Side-chain swaps in a minibinder against a bacterial NFACT domain

The surface that the binder covered on its target, a bacterial NFACT RNA binding domain-containing protein, took in one face of a helix, the loop after it, an N-terminal strand and the C-terminal tail. All structures and binding effects here were predicted from modelled interfaces, not measured.

Target sequence: MARRFVSPDGFTVLVGRSAADNDLLTLKLGEPRDAWLHVAAGSGSHVVVRNPEGLERLPRDTLRFAAALAVSYSKARRGGSVTVHVATCADVSKPRGLPPGKVQLRRFSSVQVSPSRED

Starting binder, 71 residues: MKKYKILFVEIDLFGEENPFLPVQVPKDTKLKEITDEEIEKALNKYGYDIEKYEKSKKLKGKHKIKPDAEI

Predicted structure:
């Protein structure tokens, strides 16, 4: 069952718990206009931002919030800046033969997530 | 100009999977300056057991809070 968060703008953000949960979240529970986020390189959770009103663009702070969660729930969450892919669920597909949690993106944009200081 | 920021941190909870949580803090807050009150507010918001946080703090001394991201 996906983890649930609420963005600064009040949008529901869902984070998958496992490879199978990621597939369920992305391919079955995600609506076409929901945002989908995942770190560009390496493994990590799929992140879905619910878009019930069907907005063409979600607020920047909400996308940055969701991208930060994608980093936190990824193997890329070390001290550097991390690239996160942003798409809609409509642009995510799973060709036959891909392992659990692996998908194909038709198109996407990218955002950078800044690390926090430790001290 | 925003008055607050969000730090995404891993919080050590004894005996369970450590959550990665967004913690709302004043803009200039450094990781080491995050208060127990701020952490407990985030734990409550997302349904985590504050008593486990207190137990972890008591057993391990100061909590290990690892930074992930900031917005």

Binder I6, F8 and P22 gathered around F65 of the target helix, while F20 lay against target S72, Y73 and R77. The binder's C-terminal loop reached both helix and tail. Each variant was built on, and compared with, the best design so far, called the working design.

P22L with L31I had a strongly unfavorable predicted effect on binding. Binder P22, in the second strand, had nestled against target F5 and F65, whereas loop residue L31 only grazed target E118. The variant could not be placed reliably, and either swap could have been responsible.

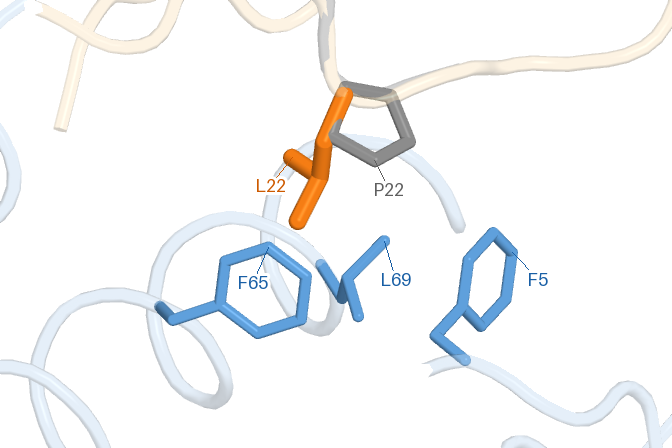
P22L is overlaid on the earlier pose near target F5, F65 and L69, with the old side chain gray, the new one orange and target residues blue. Dashes in these pictures mark polar contacts in a single prediction; the text follows the consensus of the predictions, so the two can differ.

F8L with E70D was predicted to hurt binding badly. Binder F8, in the first strand, had covered target F65, A68 and L69, and E70 had hydrogen-bonded to the backbone of target S116. Both swaps shortened a contacting side chain, but without a trustworthy pose I could not tell which mattered.

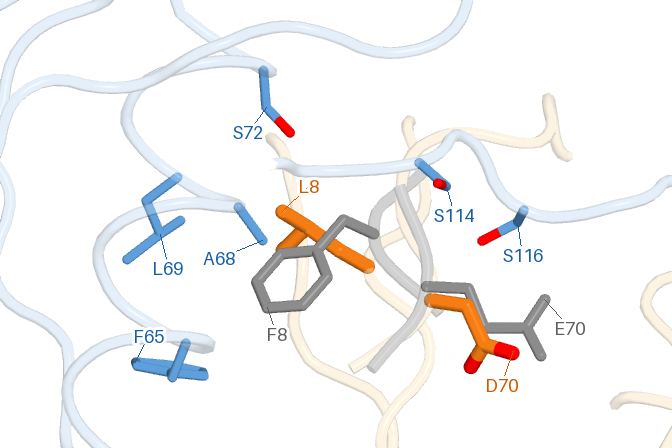
F8L and E70D are shown with target F65, A68, L69 and S116.

With I6V and I71H, the modelled hold on the target was far looser. Both binder isoleucines had leaned on target F65, and the terminal I71 also met R64. No dependable pose emerged. Trimming one side chain and making the other more polar may have thinned the hydrophobic cover over F65.

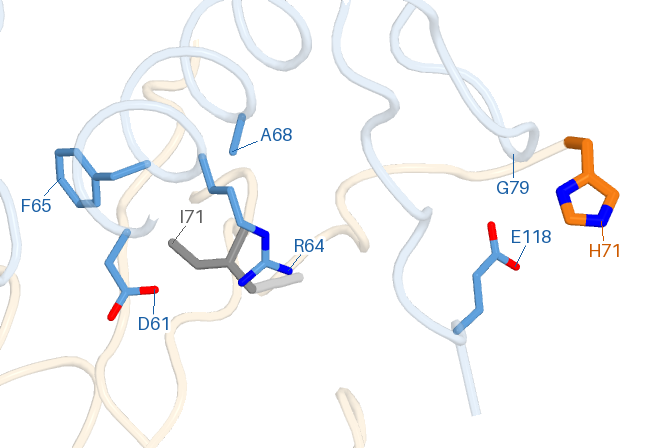
I71H is overlaid on the earlier pose near target R64, F65 and A68.

P67A made the binder stickier in the prediction. The proline, in the C-terminal loop, had rested on target S116, which the alanine hardly reached. Contacts did not explain the gain, though removing the proline ring may have let the loop settle more comfortably. This variant became the working design.

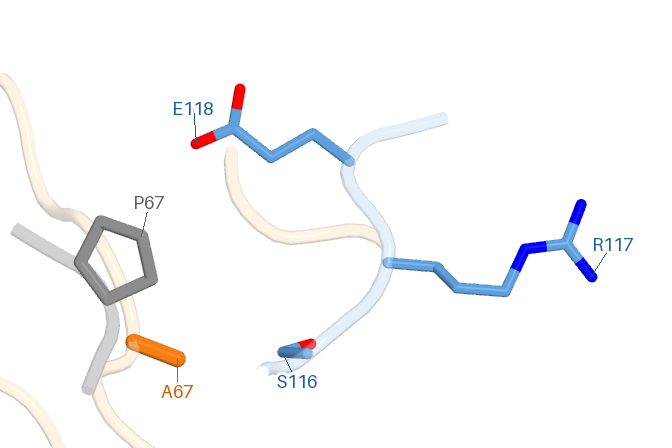
P67A is shown with target S116, R117 and E118.

The computed effect of F20E was heavily unfavorable. The glutamate still touched target S72 and Y73 and kept the backbone hydrogen bond to Y73, but lost target R77; binder L31 also left target E118. An acid might seem a natural partner for arginine, yet no salt bridge formed. The broad aromatic face probably suited this spot better.

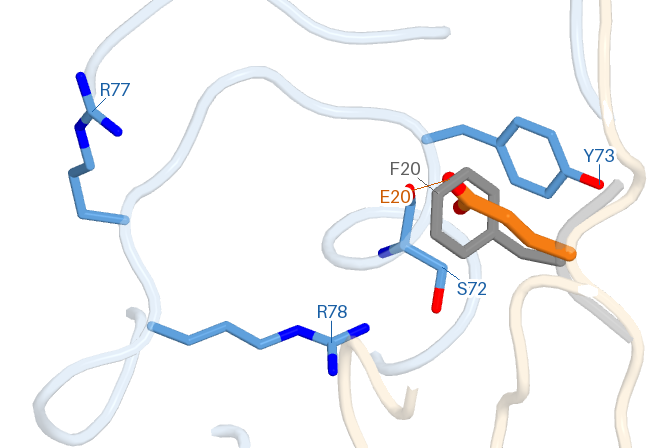
F20E is shown with target S72, Y73, R77 and R78.

F8K was expected to hurt binding severely, and it left no credible pose. It put a flexible, charged side chain where the binder's ring had covered target F65, A68 and L69. That nonpolar patch presumably offered little to repay stripping water from a lysine.

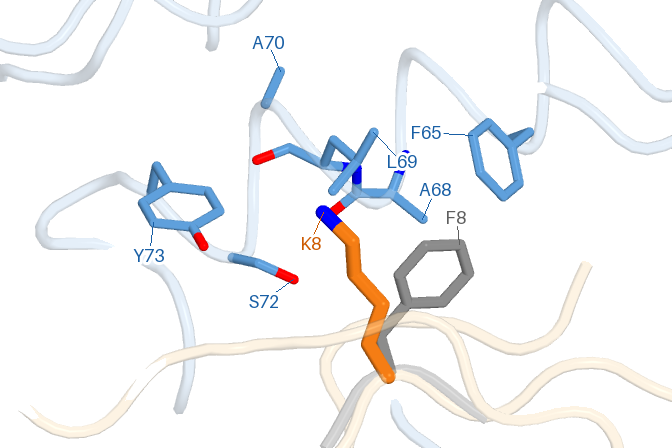
F8K is overlaid on the earlier pose near target F65, A68 and L69.

L31Q with Y46L gave a much looser predicted hold. In the working design, binder L31 lay against target E118, and Y46, on the first helix, against target F5. The pair made one contact residue polar and took the ring from the other, but with no reliable placement their effects could not be separated.

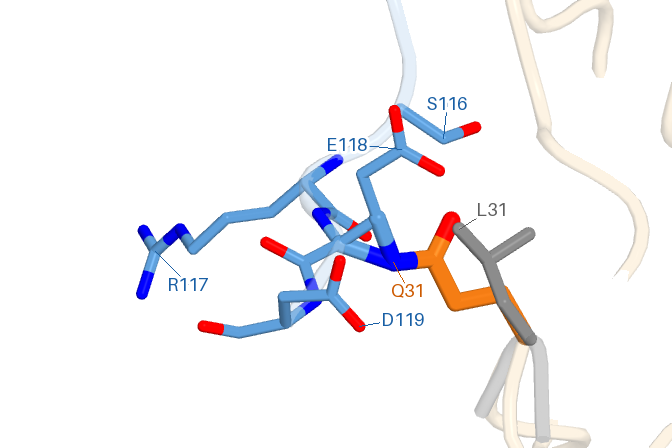
L31Q is shown with target S116, R117, E118 and D119.

D68F rendered the modelled binder stickier. In the binder's C-terminal loop, the aspartate had touched target R77, whereas the phenylalanine lay against both R77 and R78. Arginine offers a flat guanidinium group and a long aliphatic stem, either of which could favor a ring. The gain came even though binder E70 lost its hydrogen bond to target S116 and binder K2 drew near the like-charged target R64. F68 joined A67 in the working design.

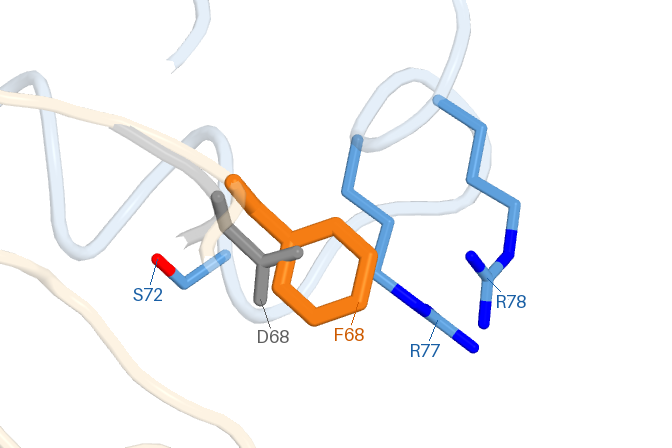
D68F is shown with target S72, R77 and R78.

F20Q with I71D was computed to be very unfavorable and yielded no convincing pose. Polar groups replaced both the binder's ring against target S72, Y73 and R77 and its isoleucine against target R64 and F65. That fitted the earlier hint that position 20 preferred a ring, although the second swap clouded the test.

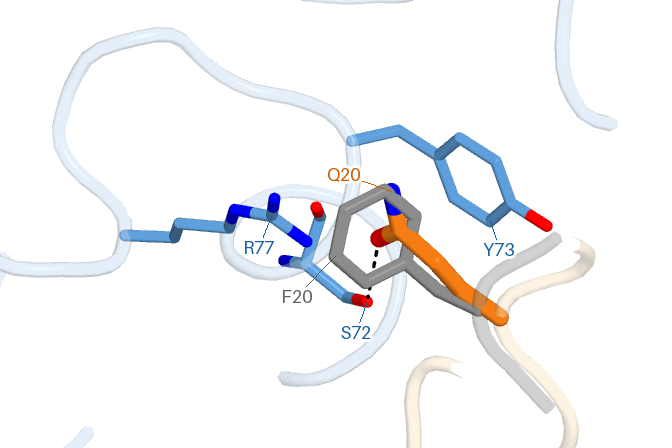
F20Q is shown with target S72, Y73 and R77.

F8Y with A69W hurt predicted binding greatly. The tyrosine kept the phenylalanine's three partners. Binder A69 had sat against target A68, but the tryptophan instead reached target V71, R77, V113, S114 and P115. Binder F68 lost target R77, while E70 gained contact with target S116. I suspected that the indole crowded the loop, though the new hydroxyl could also have cost something. More contacts did not mean a better fit.

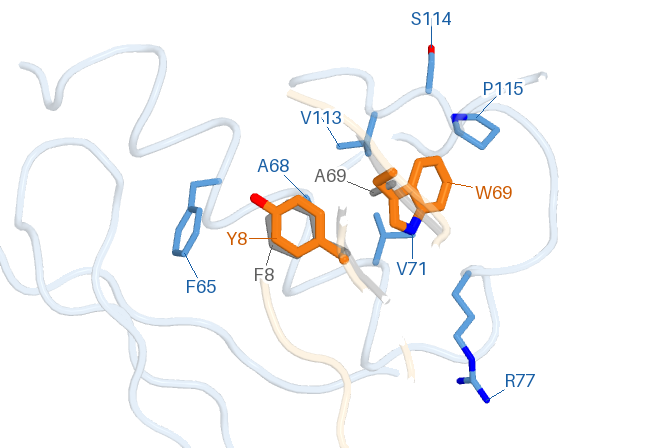
A69W and F8Y are shown with target F65, A68, V71, R77 and V113 to P115.

With E10R, the predicted hold was about as firm as before. The glutamate, in the binder's first strand, had only brushed target R78, and the arginine found no lasting partner, which probably explained why reversing the charge mattered so little. Binder Y46 gained a hydrogen bond to the backbone of target V6, but the swap was not kept.

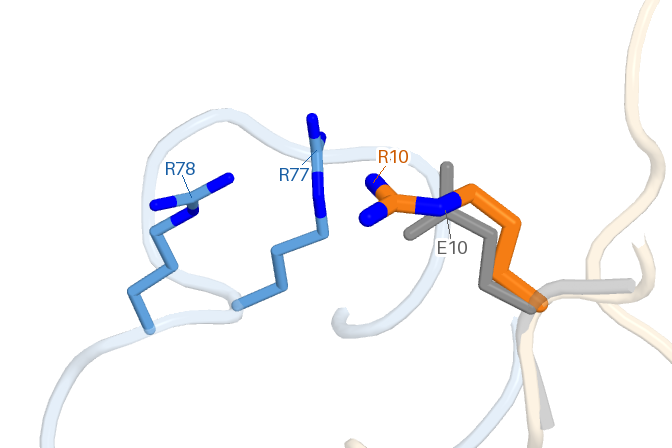
E10R is shown with target R77 and R78.

P22L on its own left the binder far less sticky in the model. Again no reliable pose was found, so this swap needed no help from L31I to do damage. Leucine is hydrophobic too, which suggested that proline's compact shape against target F5 and F65, or its restraint on the backbone, was what counted.

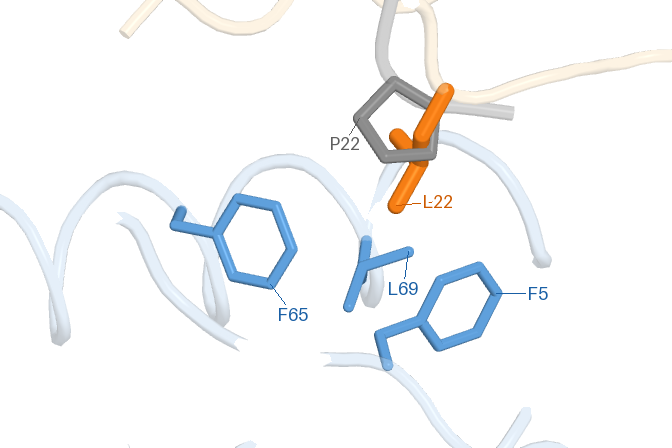
P22L is shown with target F5, F65 and L69.

F8N with E70D had an unfavorable computed effect. The asparagine traded the ring's packing for hydrogen bonds to target S72 and the backbone of target A68. Binder position 70, already marginal, now only skimmed target R64, and binder F68 lost target R78. The polar bonds apparently did not replace the ring. The drop was smaller than for F8L with E70D on the starting design, for no reason evident in the contacts.

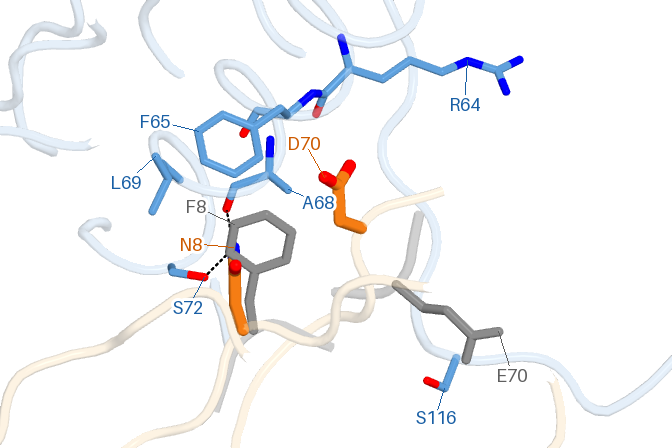
F8N and E70D are shown with target R64, F65, A68, L69 and S72.

K66E with A67R was roughly neutral for predicted binding. At binder position 66, a like-charge approach to target R78 became a salt bridge. Where A67 had scarcely touched the target's tail, the arginine lay along S116 and R117, hydrogen-bonded to their backbones and paired with E118. Such exposed bonds may gain little over those made with water. Neither swap was carried forward.

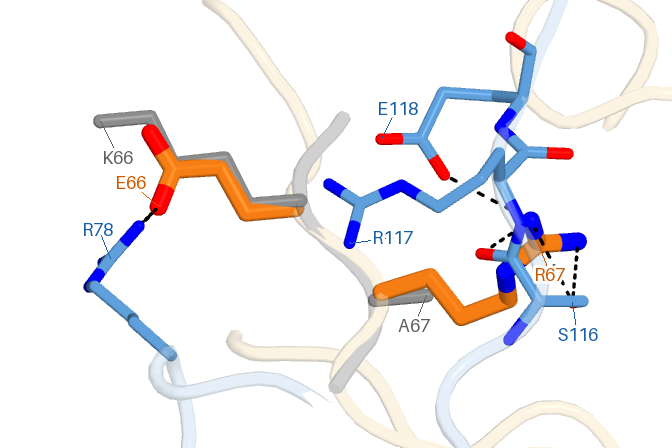
A67R and K66E are shown with target R78, S116, R117 and E118.

I71D alone loosened the modelled hold. The isoleucine had rested on target R64 and F65, but the aspartate left F65 and hardly met R64, despite their opposite charges. Binder F68 also lost target R78, and binder A69 lost target A68, suggesting that the terminal hydrophobe helped seat the whole loop.

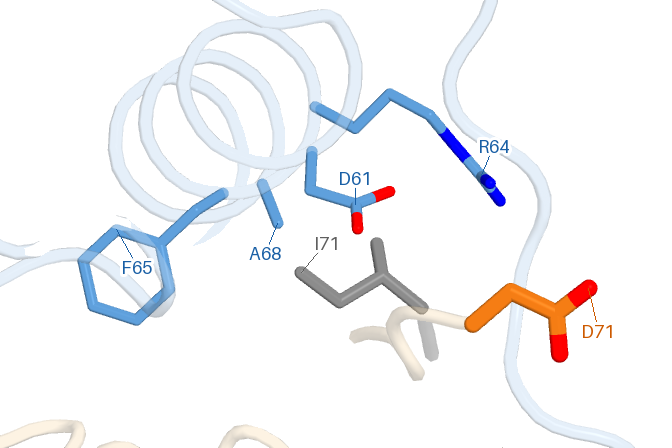
I71D is shown with target D61, R64, F65 and A68.

K2I with L7I made the binder stickier by prediction. Losing the lysine near the binder's N-terminus removed both a salt bridge to target D61 and a possible repulsion from target R64. I2 made no steady contact, and strand position 7 still only grazed target S116. Elsewhere, binder Y46 hydrogen-bonded to the backbone of target V6, E70 settled against target S116, and K66 no longer crowded target R78. The benefit may have been indirect and could not be assigned to either swap. Both were kept.

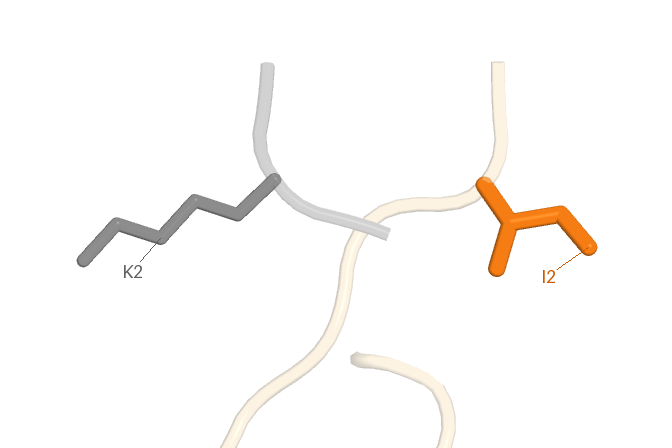
K2I is shown with the old binder overlaid on the new pose and no target residue near enough to draw.

That variant, carrying K2I, L7I, P67A and D68F, was the best overall. It had a confidently modelled interface and was predicted to bind far better than the start.

Final binder: MIKYKIIFVEIDLFGEENPFLPVQVPKDTKLKEITDEEIEKALNKYGYDIEKYEKSKKLKGKHKIKAFAEI

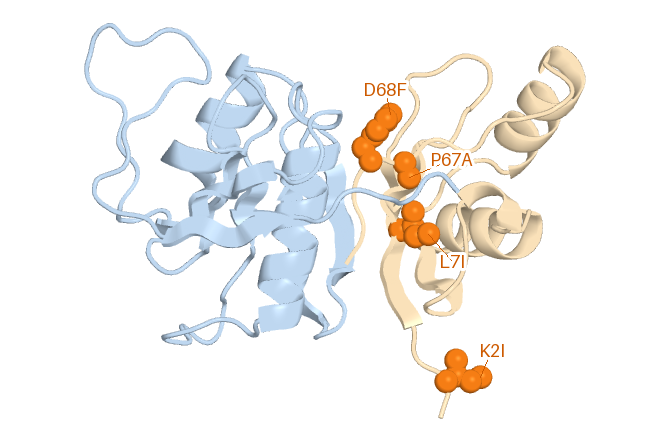
The final complex is shown with the target pale blue, the binder pale orange and the changed side chains as orange spheres.

The predictions favored hydrophobic cover over target F5, F65, A68 and L69, with phenylalanine at binder position 8, proline at 22 and isoleucine at 71. I6 and Y46 belonged to the same cover, though they were only changed in pairs. Beside target Y73, R77 and R78, they favored aromatic rings at binder positions 20 and 68. In the binder's C-terminal loop, alanine did better than proline at 67, and 69 seemed best left small, on the evidence of one paired swap. The changes to avoid were charged or polar replacements at 8, 20 and 71, and leucine at 22. Salt bridges at the rim brought no clear predicted advantage.